# Fitting a nanobody to an RNase H family protein

The surface covered by this nanobody, on an RNase H family protein from Roseburia faecis, is made of neighbouring strands, the loop that joins them and the end of a helix. It mixes nonpolar side chains with charged and hydrogen-bonding groups. All structures and binding effects described here are computed, and none has been measured.

Target sequence: MDVNIYTITSAKSPKSHVAMVIYTLETQTSKGPADVTREEQVEATANEAALLAVIKALEHIKAPCTLHIYTESRFVASGIGWMDGWKENGWKTVKGREVKHKDLWQQLDGLLQEHEVHIHCQEEHSFRKWMQTEVERKRGKRYV

Starting nanobody: EVQLVESGGGLVQAGGSLRLSCVASGITSFGFLSAWYRQPPGNERDWVATILADLTNYADSVKGRFTVSRDNAKNTLYLQMNSLEPEDTATYYCWDNFLQIWGQGTLVTVSS

Residues are numbered sequentially along each chain, not by an antibody convention. At the start, the binder's CDR2 loop lies across target strand residues L25, V36 and R38 and reaches H60 at the helix end. CDR1 meets target M1, I61 and A34, while CDR3 faces the target loop of T29, S30 and K31. Each variant is made from, and compared with, the best design so far, called the parent sequence.

## CDR2 at the helix end and the strands

The replacement A53N is predicted to diminish binding. In the parent, binder A53 rests against target H60, but the variant cannot be placed reliably on the target, so its contacts are unknown. Asparagine is larger and more polar than alanine and may be hard to accommodate in this particular background. The parent sequence is kept.

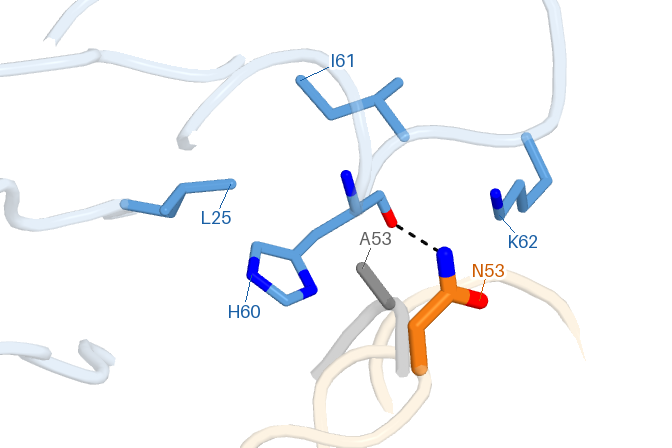
A53N near target L25, H60, I61 and K62, with the old side chain in gray, the new one in orange and target residues in blue. The close-ups each come from a single predicted structure, whose polar contacts are dashed; the text counts only contacts that most of the models share.

L52Y is predicted to boost binding greatly. Binder L52 lies against target L25, A34, D35 and V36. Tyrosine keeps L25 and V36, reaches M1, E26 and T27, and hydrogen-bonds to T27. Elsewhere, binder N57 gains a hydrogen bond to target D35, while binder F32 loses target V3 and binder T56 loses its backbone hydrogen bond to target R38. The ring probably preserves the nonpolar contact while carrying a hydroxyl to a polar partner. This variant becomes the parent sequence.

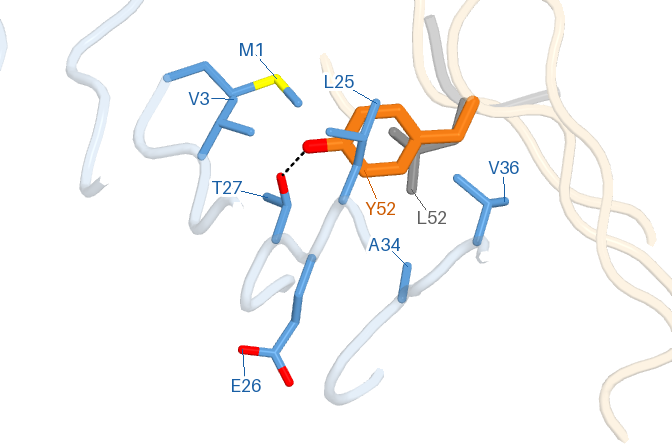
L52Y among target M1, L25, E26, T27 and V36.

With Y52 in place, A53N is expected to give a much weaker binder. The alanine again sits on target H60, and again the variant has no dependable bound arrangement. Tyrosine next door evidently does not make asparagine acceptable, and the parent keeps A53.

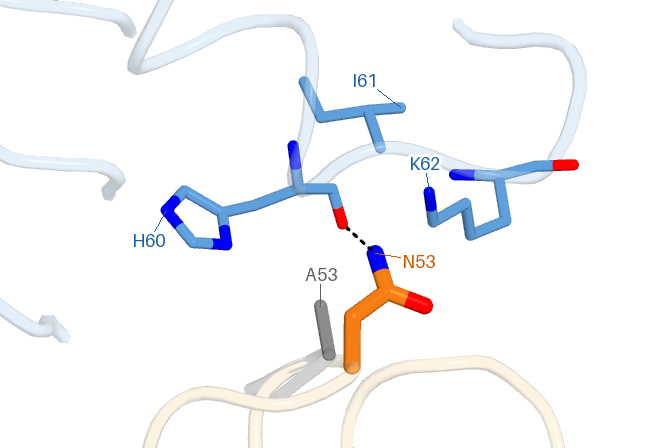
A53N beside target H60, I61 and K62.

Pairing A53N with N57R is predicted to diminish binding sharply. Binder N57 hydrogen-bonds to target D35, including its backbone. Arginine might seem a natural partner for aspartate, but its long side chain may not reproduce the close geometry of a short amide. The variant's placement is uncertain, and A53N alone already costs a great deal, so the effect of N57R cannot be separated. Neither is kept.

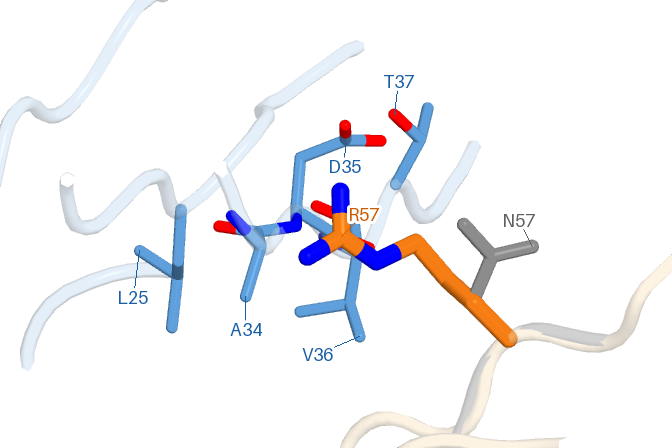
N57R laid onto the parent's pose, near target A34, D35, V36 and T37.

## Across the strands and the flanking loops

The variant carrying F32L, L55P, N57K and Q100R is expected to be a much weaker binder. In the parent, binder F32 touches target M1 and C65, and binder L55 covers target V36, R38 and H60. Binder N57 and Q100 hydrogen-bond to target D35 and S30, respectively. No reliable complex emerges for the variant. Proline could distort CDR2, and arginine brings positive charge toward target K31, but no single cause can be assigned. The parent stands.

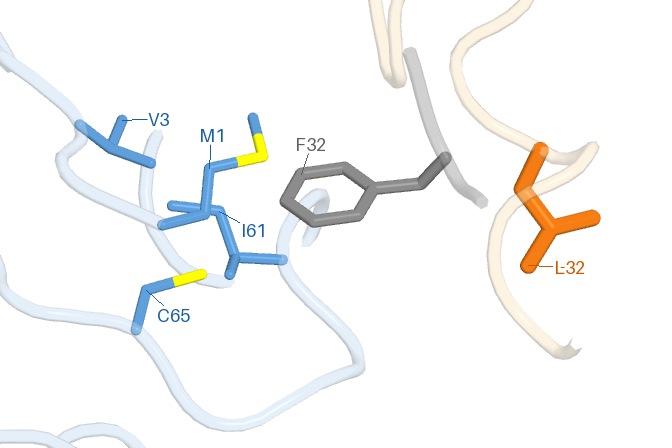
F32L laid onto the parent's pose, with target M1, V3, I61 and C65.

Together, T50V, Y52L, D54G and T56N are predicted to diminish binding. Binder positions 50 and 56 only graze the target before and after. Leucine at 52 keeps target L25, T27 and V36 and picks up D35, but gives up M1, E26 and the hydrogen bond to T27. Glycine at 54 loses the aspartate's packing and hydrogen bond with target H60. CDR1 contacts also shift, with binder F32 regaining target V3 and binder L33 trading target T27 for T29. The lost hydrogen bonds plausibly contribute to the decline, and the variant is dropped.

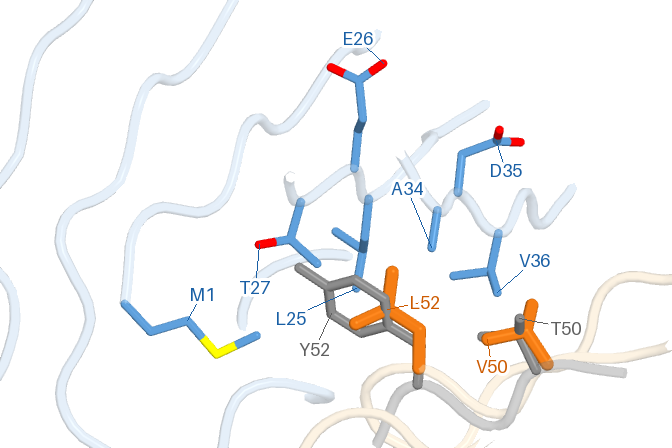
Y52L and T50V with target L25, T27, A34, D35 and V36.

The combination of T28S, F32L, Y52L and Q100D is predicted to boost binding. Binder position 28 has no lasting contact in either form. Binder L32 keeps target M1 but not C65, binder L52 holds only target L25 and V36, and binder D100 preserves the glutamine's hydrogen bond to target S30. Binder framework residue Y37 loses its contact with target K31.

These contacts do not explain the gain. A negative charge near target K31 may help, but Q100D is not tested alone, and nothing shows that the return to leucine at 52 is itself useful. All four replacements pass into the new parent sequence.

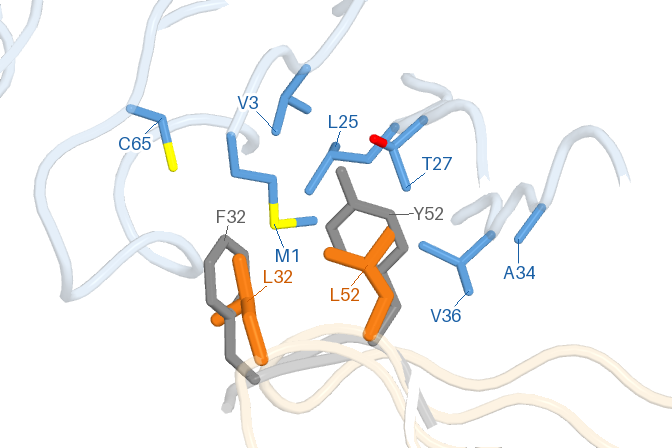
Y52L and F32L with target M1, L25, T27, V36 and C65.

D54E with D100L is expected to make a far weaker binder. The parent's aspartates hydrogen-bond to target H60 and S30, respectively. Glutamate keeps the charge but moves it outward, while a leucine side chain cannot hydrogen-bond at all. Either could be responsible, since the variant yields no trustworthy structure to inspect. Both aspartates stay.

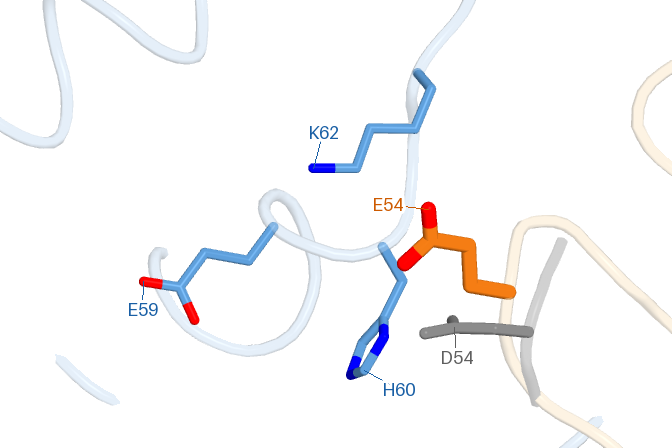
D54E near target E59, H60 and K62.

Combining L33I with D54E is predicted to diminish binding greatly. In the parent, binder L33 rests on target A34 and binder D54 engages target H60, but the new contacts cannot be established. Isoleucine branches closer to the backbone than leucine and may fit differently. The recurrence of D54E casts suspicion on the longer acid without isolating it. The parent is unchanged.

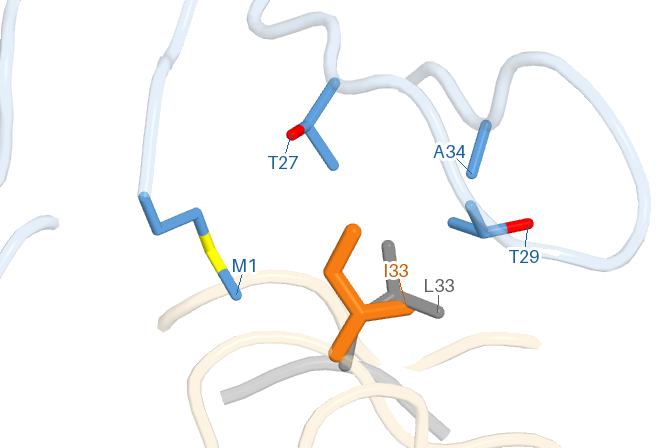
L33I near target M1, T27, T29 and A34.

A much weaker binder is expected from L55V with N57Y. Binder L55 spans target L25, V36, R38 and H60, while binder N57 hydrogen-bonds to target D35 and touches V36. Valine may be too short for that span, and tyrosine too bulky for the amide's place. With no reliable placement of the variant, both ideas remain inferences, and neither replacement is retained.

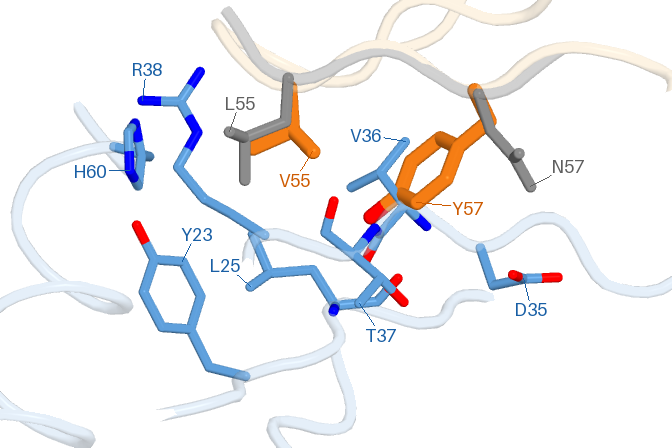
L55V and N57Y laid onto the parent's pose, with target L25, D35, V36, R38 and H60.

## Around target H60 and the T29 to K31 loop

A53N together with F98K is predicted to boost binding. Where alanine only touches target H60, binder N53 also hydrogen-bonds to it and reaches target K62. Binder D54 stops packing against H60 but keeps its hydrogen bond there, and gains a salt bridge and a backbone hydrogen bond with target R38. Binder Y37 regains target K31. Position 98 makes no lasting contact as either phenylalanine or lysine.

The richer polar network plausibly explains the gain, yet A53N is unfavorable in the earlier backgrounds. Its fit may depend on F98K, on the replacements inherited since then, or on both. The pair is carried into the parent sequence.

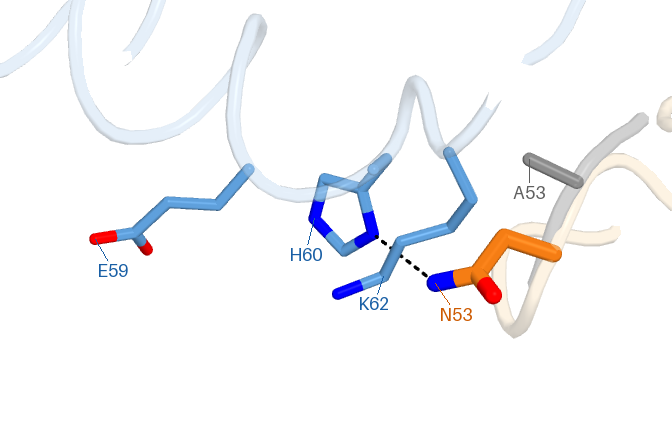
A53N with target E59, H60 and K62.

W95T is predicted to diminish binding severely. Binder W95 lies against target T29 and K31, and the threonine variant has no well-defined position on the target. A broad aromatic ring can cover the nonpolar parts of these side chains, which a small residue probably cannot do. The tryptophan may also support CDR3 itself, and it is kept.

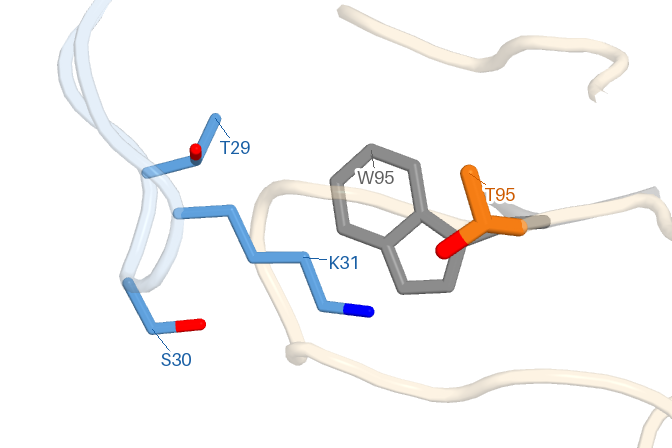
W95T beside target T29, S30 and K31.

With L33I and D54G, the nanobody is expected to be a much weaker binder. Binder L33 contacts target A34, and binder D54 now links target R38 and H60. Although the variant's contacts are unresolved, glycine necessarily removes the charge needed for the salt bridge and may loosen the loop. L33I could share the responsibility, and the parent stands.

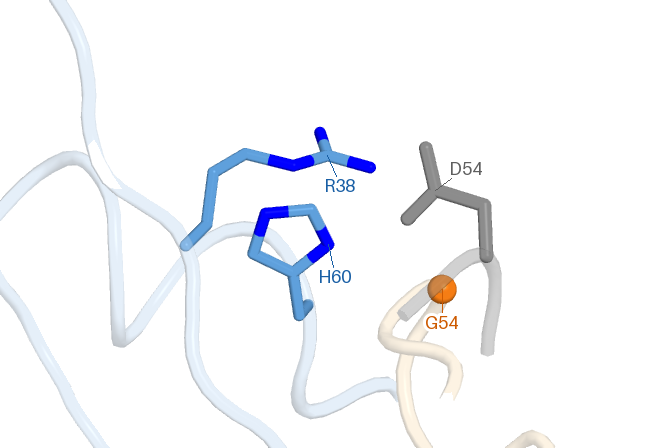
D54G laid onto the parent's pose, with target R38 and H60.

D100N on its own is predicted to diminish binding greatly. In this parent, binder D100 hydrogen-bonds to target S30 and forms a salt bridge with target K31. The variant gives no dependable complex, but asparagine is nearly the same size as aspartate, which points to the lost charge. Earlier parents manage with neutral glutamine, so the need for charge may depend on side-chain length or background. D100 is retained.

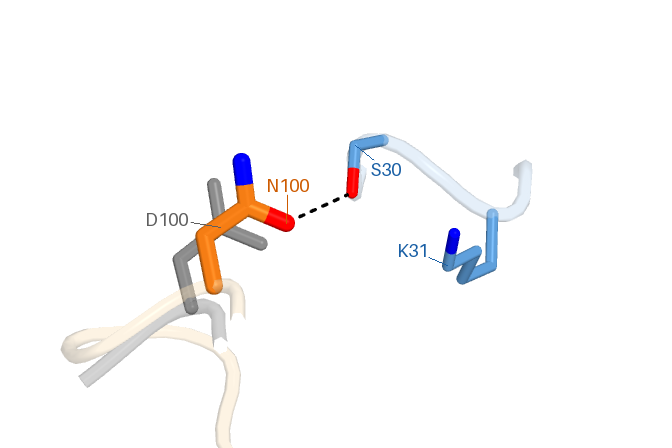
D100N beside target S30 and K31.

N97Q is predicted to leave binding about unchanged. Binder N97 touches target T29, whereas the longer glutamine touches target M1. Binder L52 gains contact with target H60, and binder N53 loses target K62. These exchanges appear to balance, and the parent sequence keeps N97.

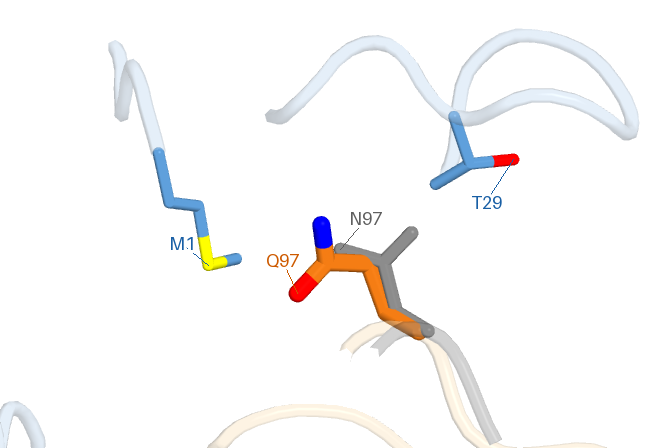
N97Q with target M1 and T29.

## The whole interface

The best design overall is the variant that adds A53N and F98K. It differs from the starting nanobody by T28S, F32L, A53N, F98K and Q100D, has a confidently modelled interface, and is expected to be a much stronger binder.

Final nanobody: EVQLVESGGGLVQAGGSLRLSCVASGISSFGLLSAWYRQPPGNERDWVATILNDLTNYADSVKGRFTVSRDNAKNTLYLQMNSLEPEDTATYYCWDNKLDIWGQGTLVTVSS

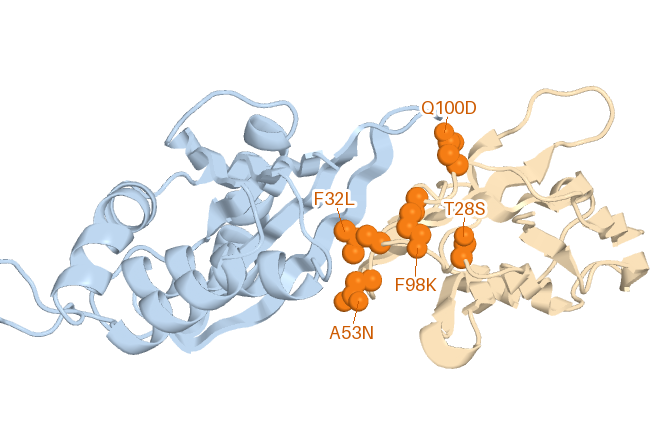
The final complex, with the target in pale blue, the binder in pale orange and side chains that differ from the start as orange spheres.

The predictions favor nonpolar cover over the target's strands. Binder L52 and L55 share target L25 and V36, binder L33 sits on target A34, and binder L32 covers nearby target M1 and I61. Tyrosine at 52 is strongly favored in the starting background, but is untested in the final one.

Around that patch, the predictions favor short polar side chains: binder N57 for target D35, binder D54 for target R38 and H60, and binder N53 for H60, the last only in the final sequence context. At the target's T29 to K31 loop, they favor a large aromatic at binder position 95 and aspartate at 100, with binder framework residues Y37 and W102 also lying against K31. Binder position 97 accepts either amide.

The clearest things to avoid in the final binder are threonine at 95 and neutral asparagine at 100. The predictions also disfavor lengthening or removing the D54 side chain, isoleucine at 33, proline or valine at 55, and long or bulky residues at 57, although that evidence comes only from combined replacements.